# Minibinder designs against an Actinomycetota glycosyl hydrolase

The target is a glycosyl hydrolase from Actinomycetota; the sequence shown may be one domain of it.

Target sequence: MLAASPTSGTVLATTSAGLLMSQDEGTTWTSLAPPEVAVLAAWADEETIVTSSAAGRLATSSDAGQTWTLHPKSIGPAEALWAGRTSDGQLEIIASVNGRVISTTDAGRTTQTLVQ

Starting design, a 68-residue minibinder and the first parent sequence: RLPDDVEEVEVHELGDRVLIEFKDKDGIIAMFLVEADDPESARSGSHKSKRPLEDVERAAREIVEELR

Modelled complex:
């Protein structure tokens, strides 16, 4: 799975070798170390990354993957992940989980179903 | 107007935004959130590495333009 930064050539890849980041449009890659193995990743902005593990726990970084916060409440196993900002600047995460689309603005502590 | 390997597109109008999911036979290829009045606001989340993002992004913009 890939996630391209909206404003740069920075790309994330979730691979069997872990979460990789390229800052040169895929020419060279470095490893990031999220707190759990990431199966999905998305950029919310130039510095903010959201990952989801197979167990459905979210991790966030506000420094482009240098440090991470693990959010322990699972949202369930996601098949797709989107991240962005609300108009008031909150981190918005949208995921497709078990045939439903959910959103959260508190990193999975509470969720709202957008599509049943 | 859809890329060749896309088998299904789900379009969900969520007030002032449109959520679009492109799917192949194996599942979700890409998820886009687009401002309903600004097709150029289309932005992807996670997506499969097998597909140029530009093709599905263009399809997402065209879908929102048709809804206007």
């Amino acid at each position: 799975m890939l996630a391209a930064s909206p404003t740069s050539g920075t790309v994330l890849a979730t691979t069997s070798a872990g979460l990789l980041m390229s800052q040169d449009e895929g020419t060279t890659w470095t490893s990031l170390a999220p707190p759990e193995v990431a199966v999905l990743a998305a950029w919310a902005d130039e510095e903010t990354i959201v990952t989801s593990s197979a167990a459905g726990r979210l991790a966030t970084s506000s420094d482009a993957g240098q440090t991470w916060t693990l959010h322990p409440k699972s949202i369930g196993p996601a098949e797709a992940l989107w991240a962005g900002r609300t108009s008031d600047g909150q981190l918005e995460i949208i995921a497709s989980v078990n045939g439903r689309v959910i959103s959260t603005t508190d990193a999975g502590r509470t969720t709202q179903t957008l599509v049943q | 107007r859809l890329p060749d390997d896309v088998e299904e597109v789900e379009v969900h109008e969520l007030g002032d935004r449109v959520l679009i999911e492109f799917k192949d036979k194996d599942g979700i290829i890409a998820m886009f959130l687009v401002e309903a009045d600004d097709p150029e606001s289309a932005r992807s989340g996670s997506h499969k590495s097998k597909r140029p993002l530009e093709d599905v992004e263009r399809a997402a913009r065209e879908i929102v333009e048709e809804l206007r």

All structures here, and all changes in binding, were computed; none was measured in the laboratory.

## 1. I28R

The first design carried the replacement I28R, in strand 3 of the binder. It underperformed the parent sequence in silico, by a plain margin, and was not carried forward. In the parent, binder I28 packed against target E79 and A80. The new arginine formed a salt bridge with E79, and a hydrogen bond and packing contact with S96, but lost its packing on A80. The likely reason is that a charged side chain gives up more at this partly apolar spot than its new polar contacts return.

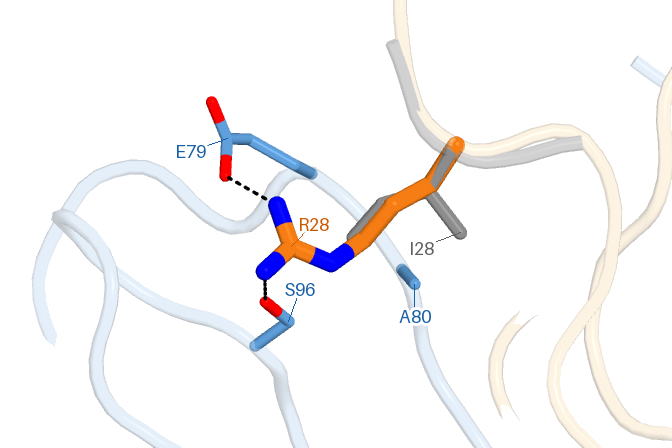
Close-up of I28R, with the old isoleucine in gray, the new arginine in orange and target residues E79, A80 and S96 in blue. In every panel, a dashed line is a polar contact in that particular model; a bond that most other predictions lack is treated as absent in the text.

## 2. I28L

The same binder position was then given a different apolar side chain, I28L. By the score, this design was level with the parent sequence, which stayed in place. Leucine packed on target E79 and A80, exactly as isoleucine had. The two side chains are equal in size and both apolar, which probably explains why the exchange made so little difference.

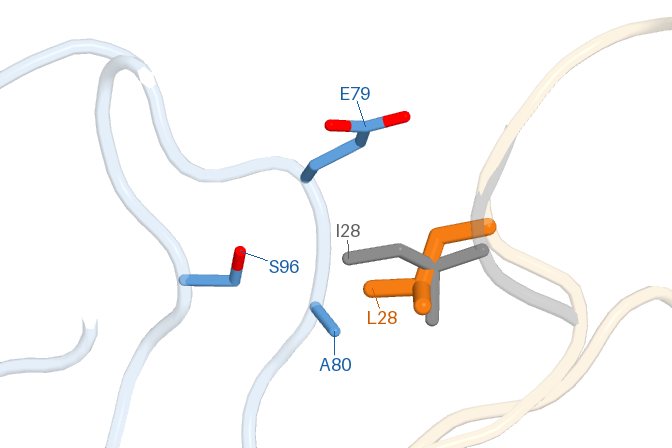
Close-up of I28L with target residues E79, A80 and S96.

## 3. L33D

L33D put an acidic residue near the middle of binder strand 3. Predicted binding was far weaker, and the parent sequence was kept. L33 had packed between target W82 and I94, two large apolar side chains. With aspartate there, the model no longer placed the binder on the target with any confidence, so the new side chain has no contacts that can be trusted. A negative charge facing an apolar patch is the probable cause.

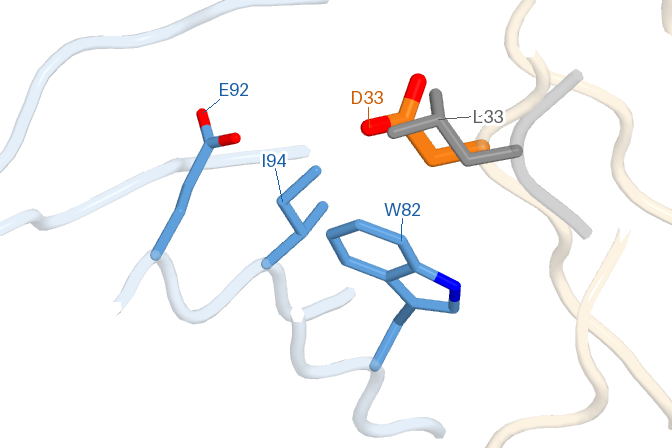
Close-up of L33D with target residues W82, E92 and I94.

## 4. H12T and R43M

This design combined two replacements, H12T in binder strand 1 and R43M in strand 4. Its predicted binding matched that of the parent sequence, which was retained. T12 still packed on target V115, as H12 had. R43 had done more: its side chain packed on P6 and W82 and hydrogen-bonded to the backbone of W43 and A83, while its own backbone bonded to W82. M43 kept the backbone bond and the packing on W82 but lost the rest. Elsewhere, binder K48 gained a hydrogen bond to the backbone of E79, S46 began to pack on L81, and M31 lost its contact with S96. These gains may have offset the losses, though the pair cannot show how each replacement fared alone.

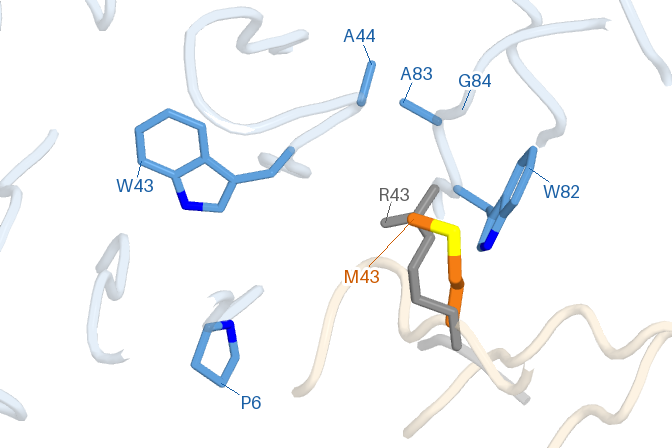
Close-up of R43M with target residues P6, W43, A44, W82, A83 and G84.

## 5. R17M and R43E

Here R17M, in binder strand 2, was joined by R43E in strand 4. The design was inferior by the score, and by a wide margin; the parent sequence remained. R17 had formed a salt bridge with target E92, and R43 had bonded to the backbone of W43 and A83 while packing on P6 and W82. With both arginines gone, no trustworthy placement of the binder was found. Losing the positive charge opposite E92 is a plausible cause, but the acidic residue at 43 may have done as much harm, and the pair does not separate them.

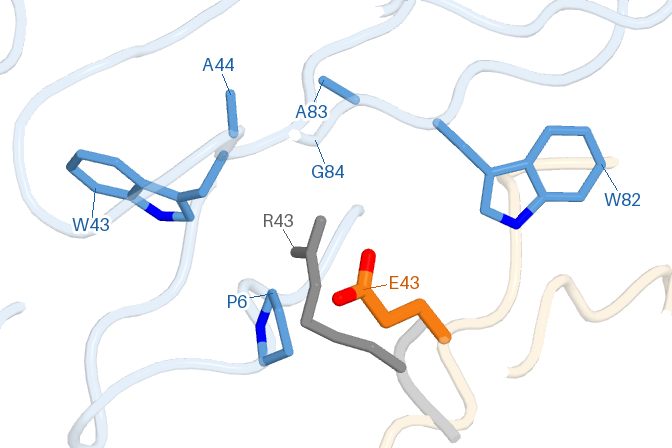
Close-up of R43E with target residues P6, W43, A44, W82, A83 and G84.

## 6. G45L and L53R

Two replacements were made together: G45L in binder strand 4 and L53R in helix 1. Predicted binding fell sharply, and the parent sequence was not changed. G45 lay close to target L2, A3, A42, L81 and W82 while making only slight contact with them. L53 had no lasting contact with the target. The model lost confidence in the binding pose altogether. Leucine needs room that glycine does not, so crowding in strand 4 is one possible explanation. The charge introduced in the helix is another.

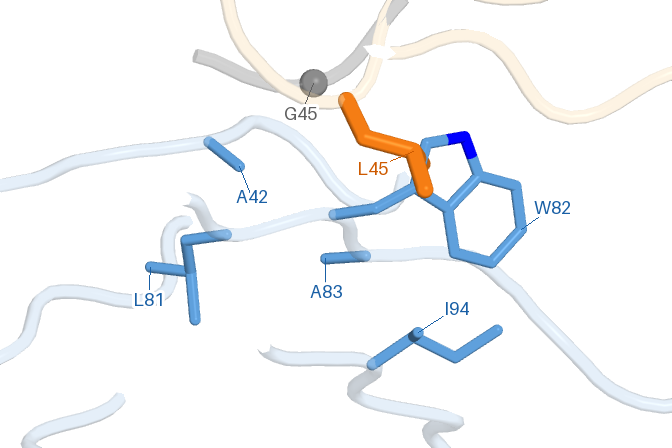
Close-up of G45L, laid onto the pose of the earlier design, with target residues A42, L81, W82, A83 and I94.

## 7. R43F

R43F tested an aromatic side chain alone at binder position 43. This design underperformed in silico, plainly though not drastically, and the parent sequence stood. F43 kept the backbone hydrogen bond to target W82 and packed on that tryptophan, but the arginine's packing on P6 and its bonds to the backbone of W43 and A83 were gone. Binder E21 also lost its hydrogen bond to S96. M43 had shown the same contacts as F43 in a design that held level, so the missing arginine bonds do not explain the result by themselves. The stiffer, bulkier ring may simply fit less well.

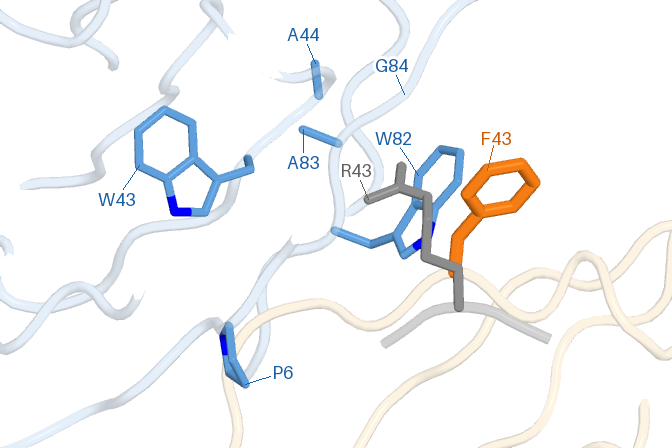
Close-up of R43F with target residues P6, W43, A44, W82, A83 and G84.

## 8. M31W

In M31W, the largest natural side chain replaced a methionine in binder strand 3. Predicted binding was weaker, and the parent sequence was kept. M31 had packed on target A80, W82 and S96. W31 spread much further, also reaching L81, I94, A95 and V101, and its side chain hydrogen-bonded to the backbone of L81. Meanwhile, binder E21 lost its bond to S96. More contact did not bring a better result; the sheer size of tryptophan may have strained its surroundings.

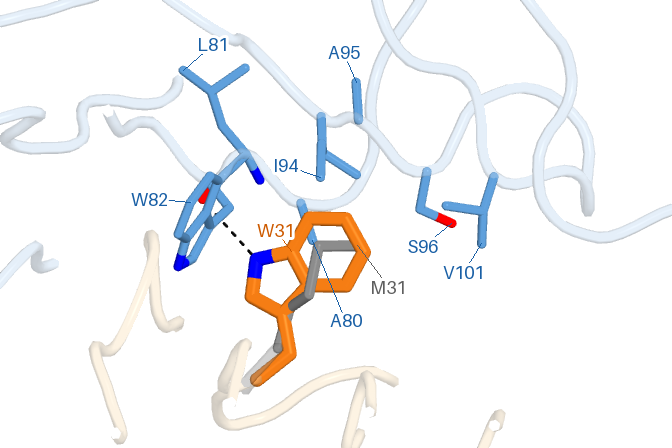
Close-up of M31W with target residues A80, L81, W82, I94, A95, S96 and V101.

## 9. S49I and R51S

This design changed the loop after binder strand 4, with S49I and R51S together. It outperformed the parent sequence in silico and became the new parent, carrying I49 and S51 forward. The contacts do not explain why. S49 had packed on target L2, whereas I49 had no lasting contact, and position 51 touched nothing steadily before or after. The benefit therefore cannot be assigned to either replacement from this design alone.

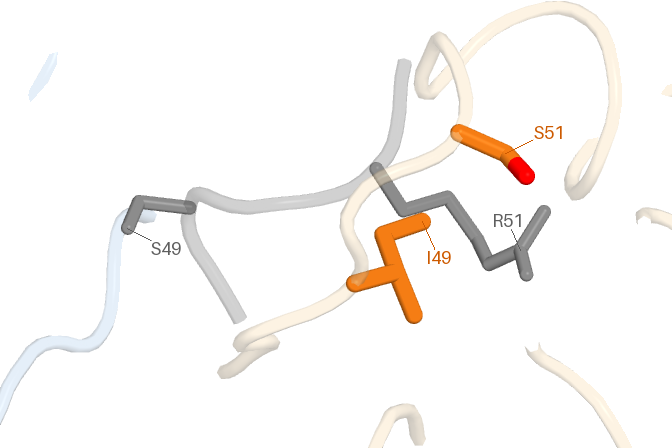
Close-up of S49I and R51S, with the old binder laid onto the new pose and no target residue close enough to be drawn.

## 10. S46K and L53W

S46K, in binder strand 4, was paired with L53W in helix 1. The design was far inferior by the score, so the parent sequence with I49 and S51 remained. S46 had been joined to target L81 twice, backbone to backbone and through its side chain to the L81 backbone. K46 lost both bonds. It packed on M1 and A80 instead, and its side chain bonded to the backbone of E79. W53, like L53, made no steady contact. The lost strand pairing at L81 is a reasonable suspect, although a part played by the helix replacement cannot be ruled out.

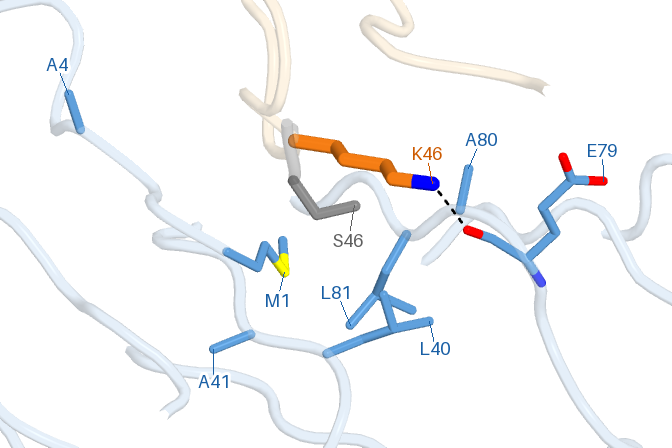
Close-up of S46K with target residues M1, A4, L40, A41, E79, A80 and L81.

## 11. E21G and D26R

The next pair was E21G in binder strand 2 and D26R in the loop that follows it. Predicted binding was much weaker, and the parent sequence was left alone. E21 had hydrogen-bonded to target S96; G21 made no steady contact. Position 26 stayed at the fringe, only just meeting E79 with either residue. The neighbors shifted too: binder L14 lost its packing on L114, L19 on V101 and I28 on A80, while I28 gained S96 and M31 gained L81 and I94. Glycine has no side chain and is flexible, so it may have loosened the strand, but D26R was changed at the same time.

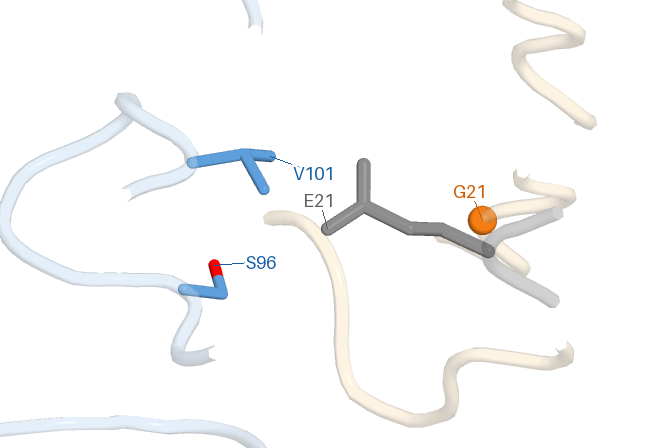
Close-up of E21G with target residues S96 and V101.

## 12. S44P and S46T

Both replacements in this design, S44P and S46T, were in binder strand 4. There was no real difference in predicted binding, and the parent sequence was kept. P44 met target W82 only lightly, as S44 had. T46 kept both hydrogen bonds to L81 and added packing on M1, L40 and L81. Binder H47 also gained contact with A3, while M31 lost S96. Threonine is small and carries a hydroxyl group like serine, which probably let it take over the same role, yet its extra packing brought no visible gain.

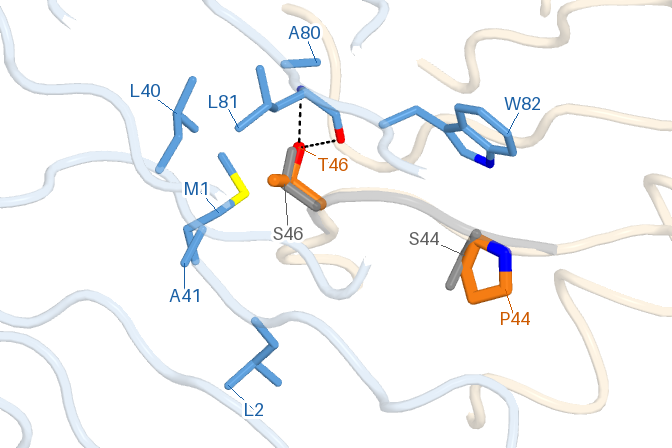
Close-up of S46T and S44P with target residues M1, L2, L40, A41, A80, L81 and W82.

## 13. L19F and K48E

L19F in binder strand 2 came together with K48E in the loop after strand 4. The result was plainly inferior by the score, and the parent sequence held its place. F19 kept the packing of L19 on target V101 and added I94. E48 packed on M1, where K48 had made no steady contact. Binder M31 and S46 both gained packing on L81, and M31 lost S96. On contacts alone the design looks no poorer, so they do not account for the drop. The reversed charge at 48 or the larger ring at 19 could be responsible.

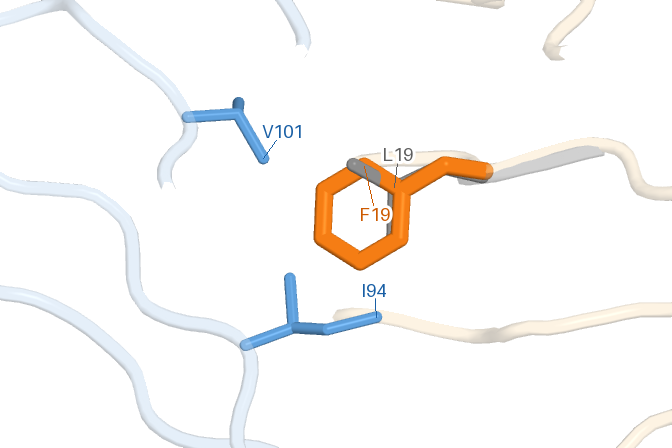
Close-up of L19F with target residues I94 and V101.

## 14. R17N and L19F

L19F returned with a different partner, R17N, also in binder strand 2. This design underperformed badly in silico and did not displace the parent sequence. R17 had formed its salt bridge with target E92, and L19 had packed on V101. No dependable pose survived the two replacements. Asparagine carries no charge to pair with E92, which is the likelier source of the trouble, since L19F beside K48E had weakened the prediction without losing the pose. That comparison is suggestive, not proof.

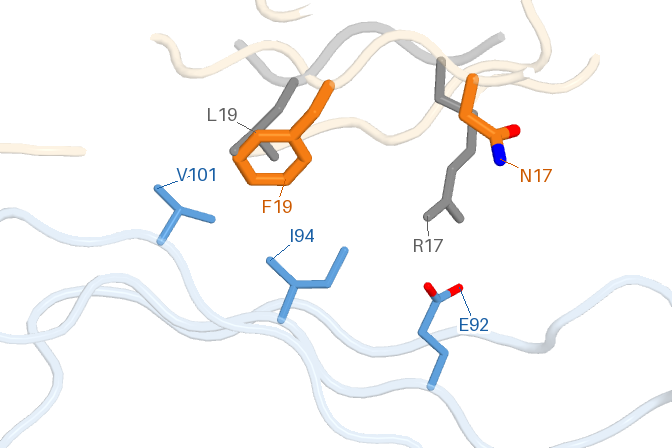
Close-up of L19F and R17N with target residues E92, I94 and V101.

## 15. E21I

E21I replaced an acidic residue in binder strand 2 with an apolar one. By the score the design was on a par with the parent sequence, which was retained. The hydrogen bond from E21 to target S96 disappeared, and I21 only grazed V101. Binder M31 shifted as well, gaining L81 and I94 and losing S96. The bond to S96 therefore seems dispensable in the model, perhaps because an apolar side chain is tolerated beside V101.

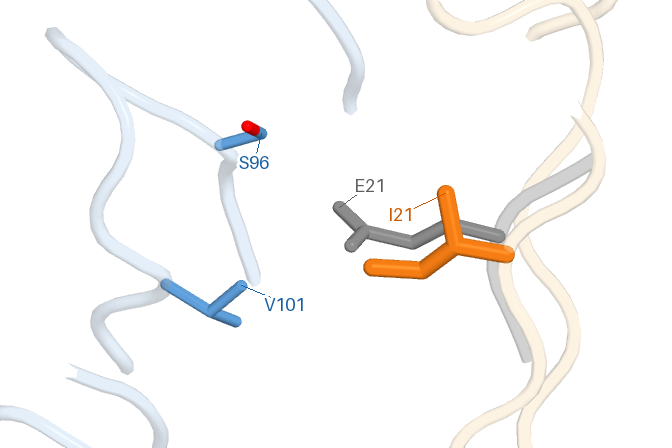
Close-up of E21I with target residues S96 and V101.

## 16. H12L and R43M

H12L, in binder strand 1, was combined with R43M in strand 4. Predicted binding was weaker than for the parent sequence, which stayed unchanged. L12 packed on target V115 just as H12 had. M43 kept the backbone hydrogen bond to W82 but lost the arginine side chain's bonds to the backbone of W43 and A83, and binder M31 lost S96. R43M had held level beside H12T, though in an earlier parent. That hints that leucine at 12 suits the site less well than threonine, but the contacts show no reason for it.

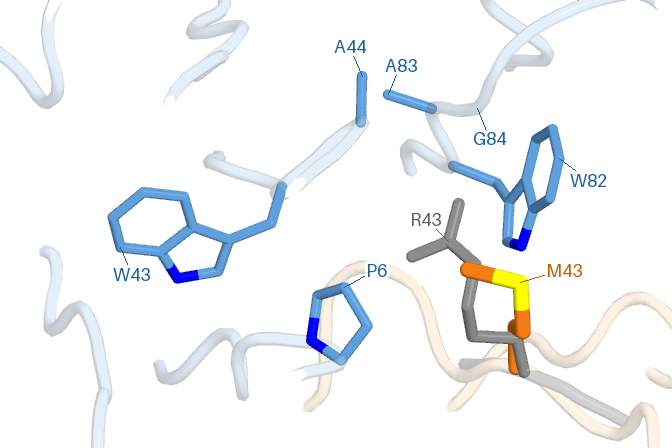
Close-up of R43M with target residues P6, W43, A44, W82, A83 and G84.

## 17. I49S

I49S put serine back at binder position 49, in the loop, while S51 stayed. This design was superior by the score and became the new parent sequence. Neither I49 nor S49 had a lasting contact with the target. Next door, however, the side chain of binder K48 gained a hydrogen bond to the backbone of E79. A polar residue probably suits this loop, which is not buried against the target, better than an apolar one.

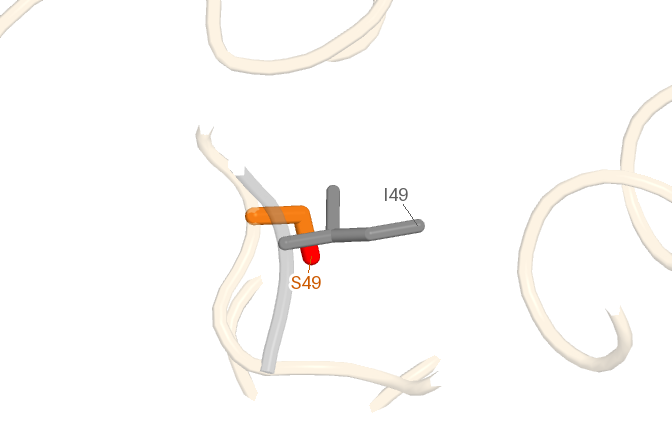
Close-up of I49S, with no target residue close enough to be drawn.

## 18. E21Q and K23Y

Two replacements in binder strand 2, E21Q and K23Y, were made on the parent carrying S49 and S51. The design underperformed in silico, and that parent was kept. Q21 only brushed target S96 and V101, without the hydrogen bond E21 had made to S96. Position 23 had no steady contact with either residue. Binder I28 lost its backbone hydrogen bond to E79. As E21I had held level without the S96 bond, that loss alone is a weak explanation, and K23Y may have contributed.

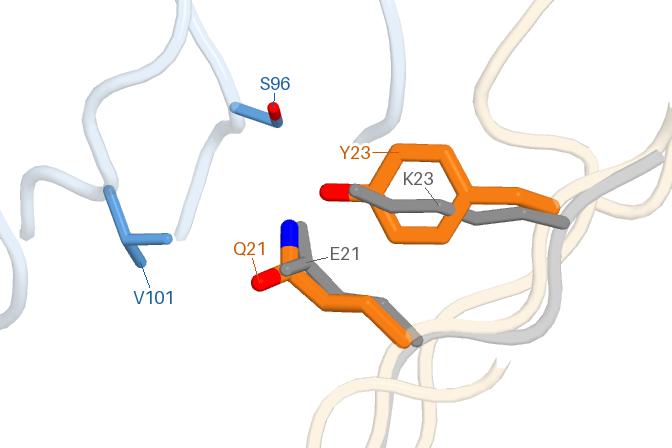
Close-up of E21Q and K23Y with target residues S96 and V101.

## The best design

The best design was the one reached with I49S. Because serine had returned at 49, it differed from the starting design only by R51S, and its predicted binding was far stronger.

Final design: RLPDDVEEVEVHELGDRVLIEFKDKDGIIAMFLVEADDPESARSGSHKSKSPLEDVERAAREIVEELR

Residue 51 had no steady contact with the target in the starting design, so the direct contacts do not explain the gain; removing a positive charge from the loop may have helped indirectly. In the final model, binder K48 packed on target M1 and bonded to the backbone of E79, and the side chain of R43 also reached the backbone of A44.

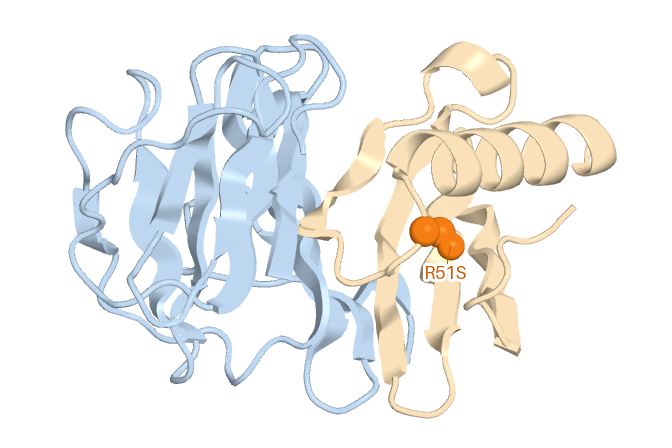
The whole final complex, with the target in pale blue, the binder in pale orange and the side chain that differs from the start as orange spheres.

## What this target wants from a binder

The predictions favor an apolar core in binder strand 3, set against target A80, W82 and I94. Position 28 accepted isoleucine or leucine but not arginine, position 33 did not tolerate aspartate, and at 31 methionine did better than tryptophan. Filling more space was not rewarded there.

Around that core, the predictions favor a positive charge at binder position 17, facing target E92. Both designs without it failed badly, though each carried a second replacement. Arginine also looks the safest choice at 43, where its side chain reaches the backbone of W43 and A83. Phenylalanine was worse there, methionine was level in one pair and worse in another, and glutamate appeared only in a failed pair.

In strand 4, a small hydroxyl-bearing residue at 46 kept the pairing with target L81, whereas lysine lost it in a pair that did poorly. Glycine at 45 is best left alone, with the caution that its only replacement was tested beside a change in the helix. At 21, the bond to S96 appears optional: isoleucine was level, while glycine and glutamine were worse in company with other replacements. At 12, histidine is a sound default; threonine was level and leucine worse, each beside R43M. Phenylalanine at 19 never helped, but it was never tested alone.

The loop after strand 4 deserves attention even where it does not touch the target. The predictions favor serine at both 49 and 51, with lysine kept at 48 near the backbone of E79. Overall, they advise against placing charge on the apolar patch, removing the charge opposite E92, or adding bulk merely to gain contacts.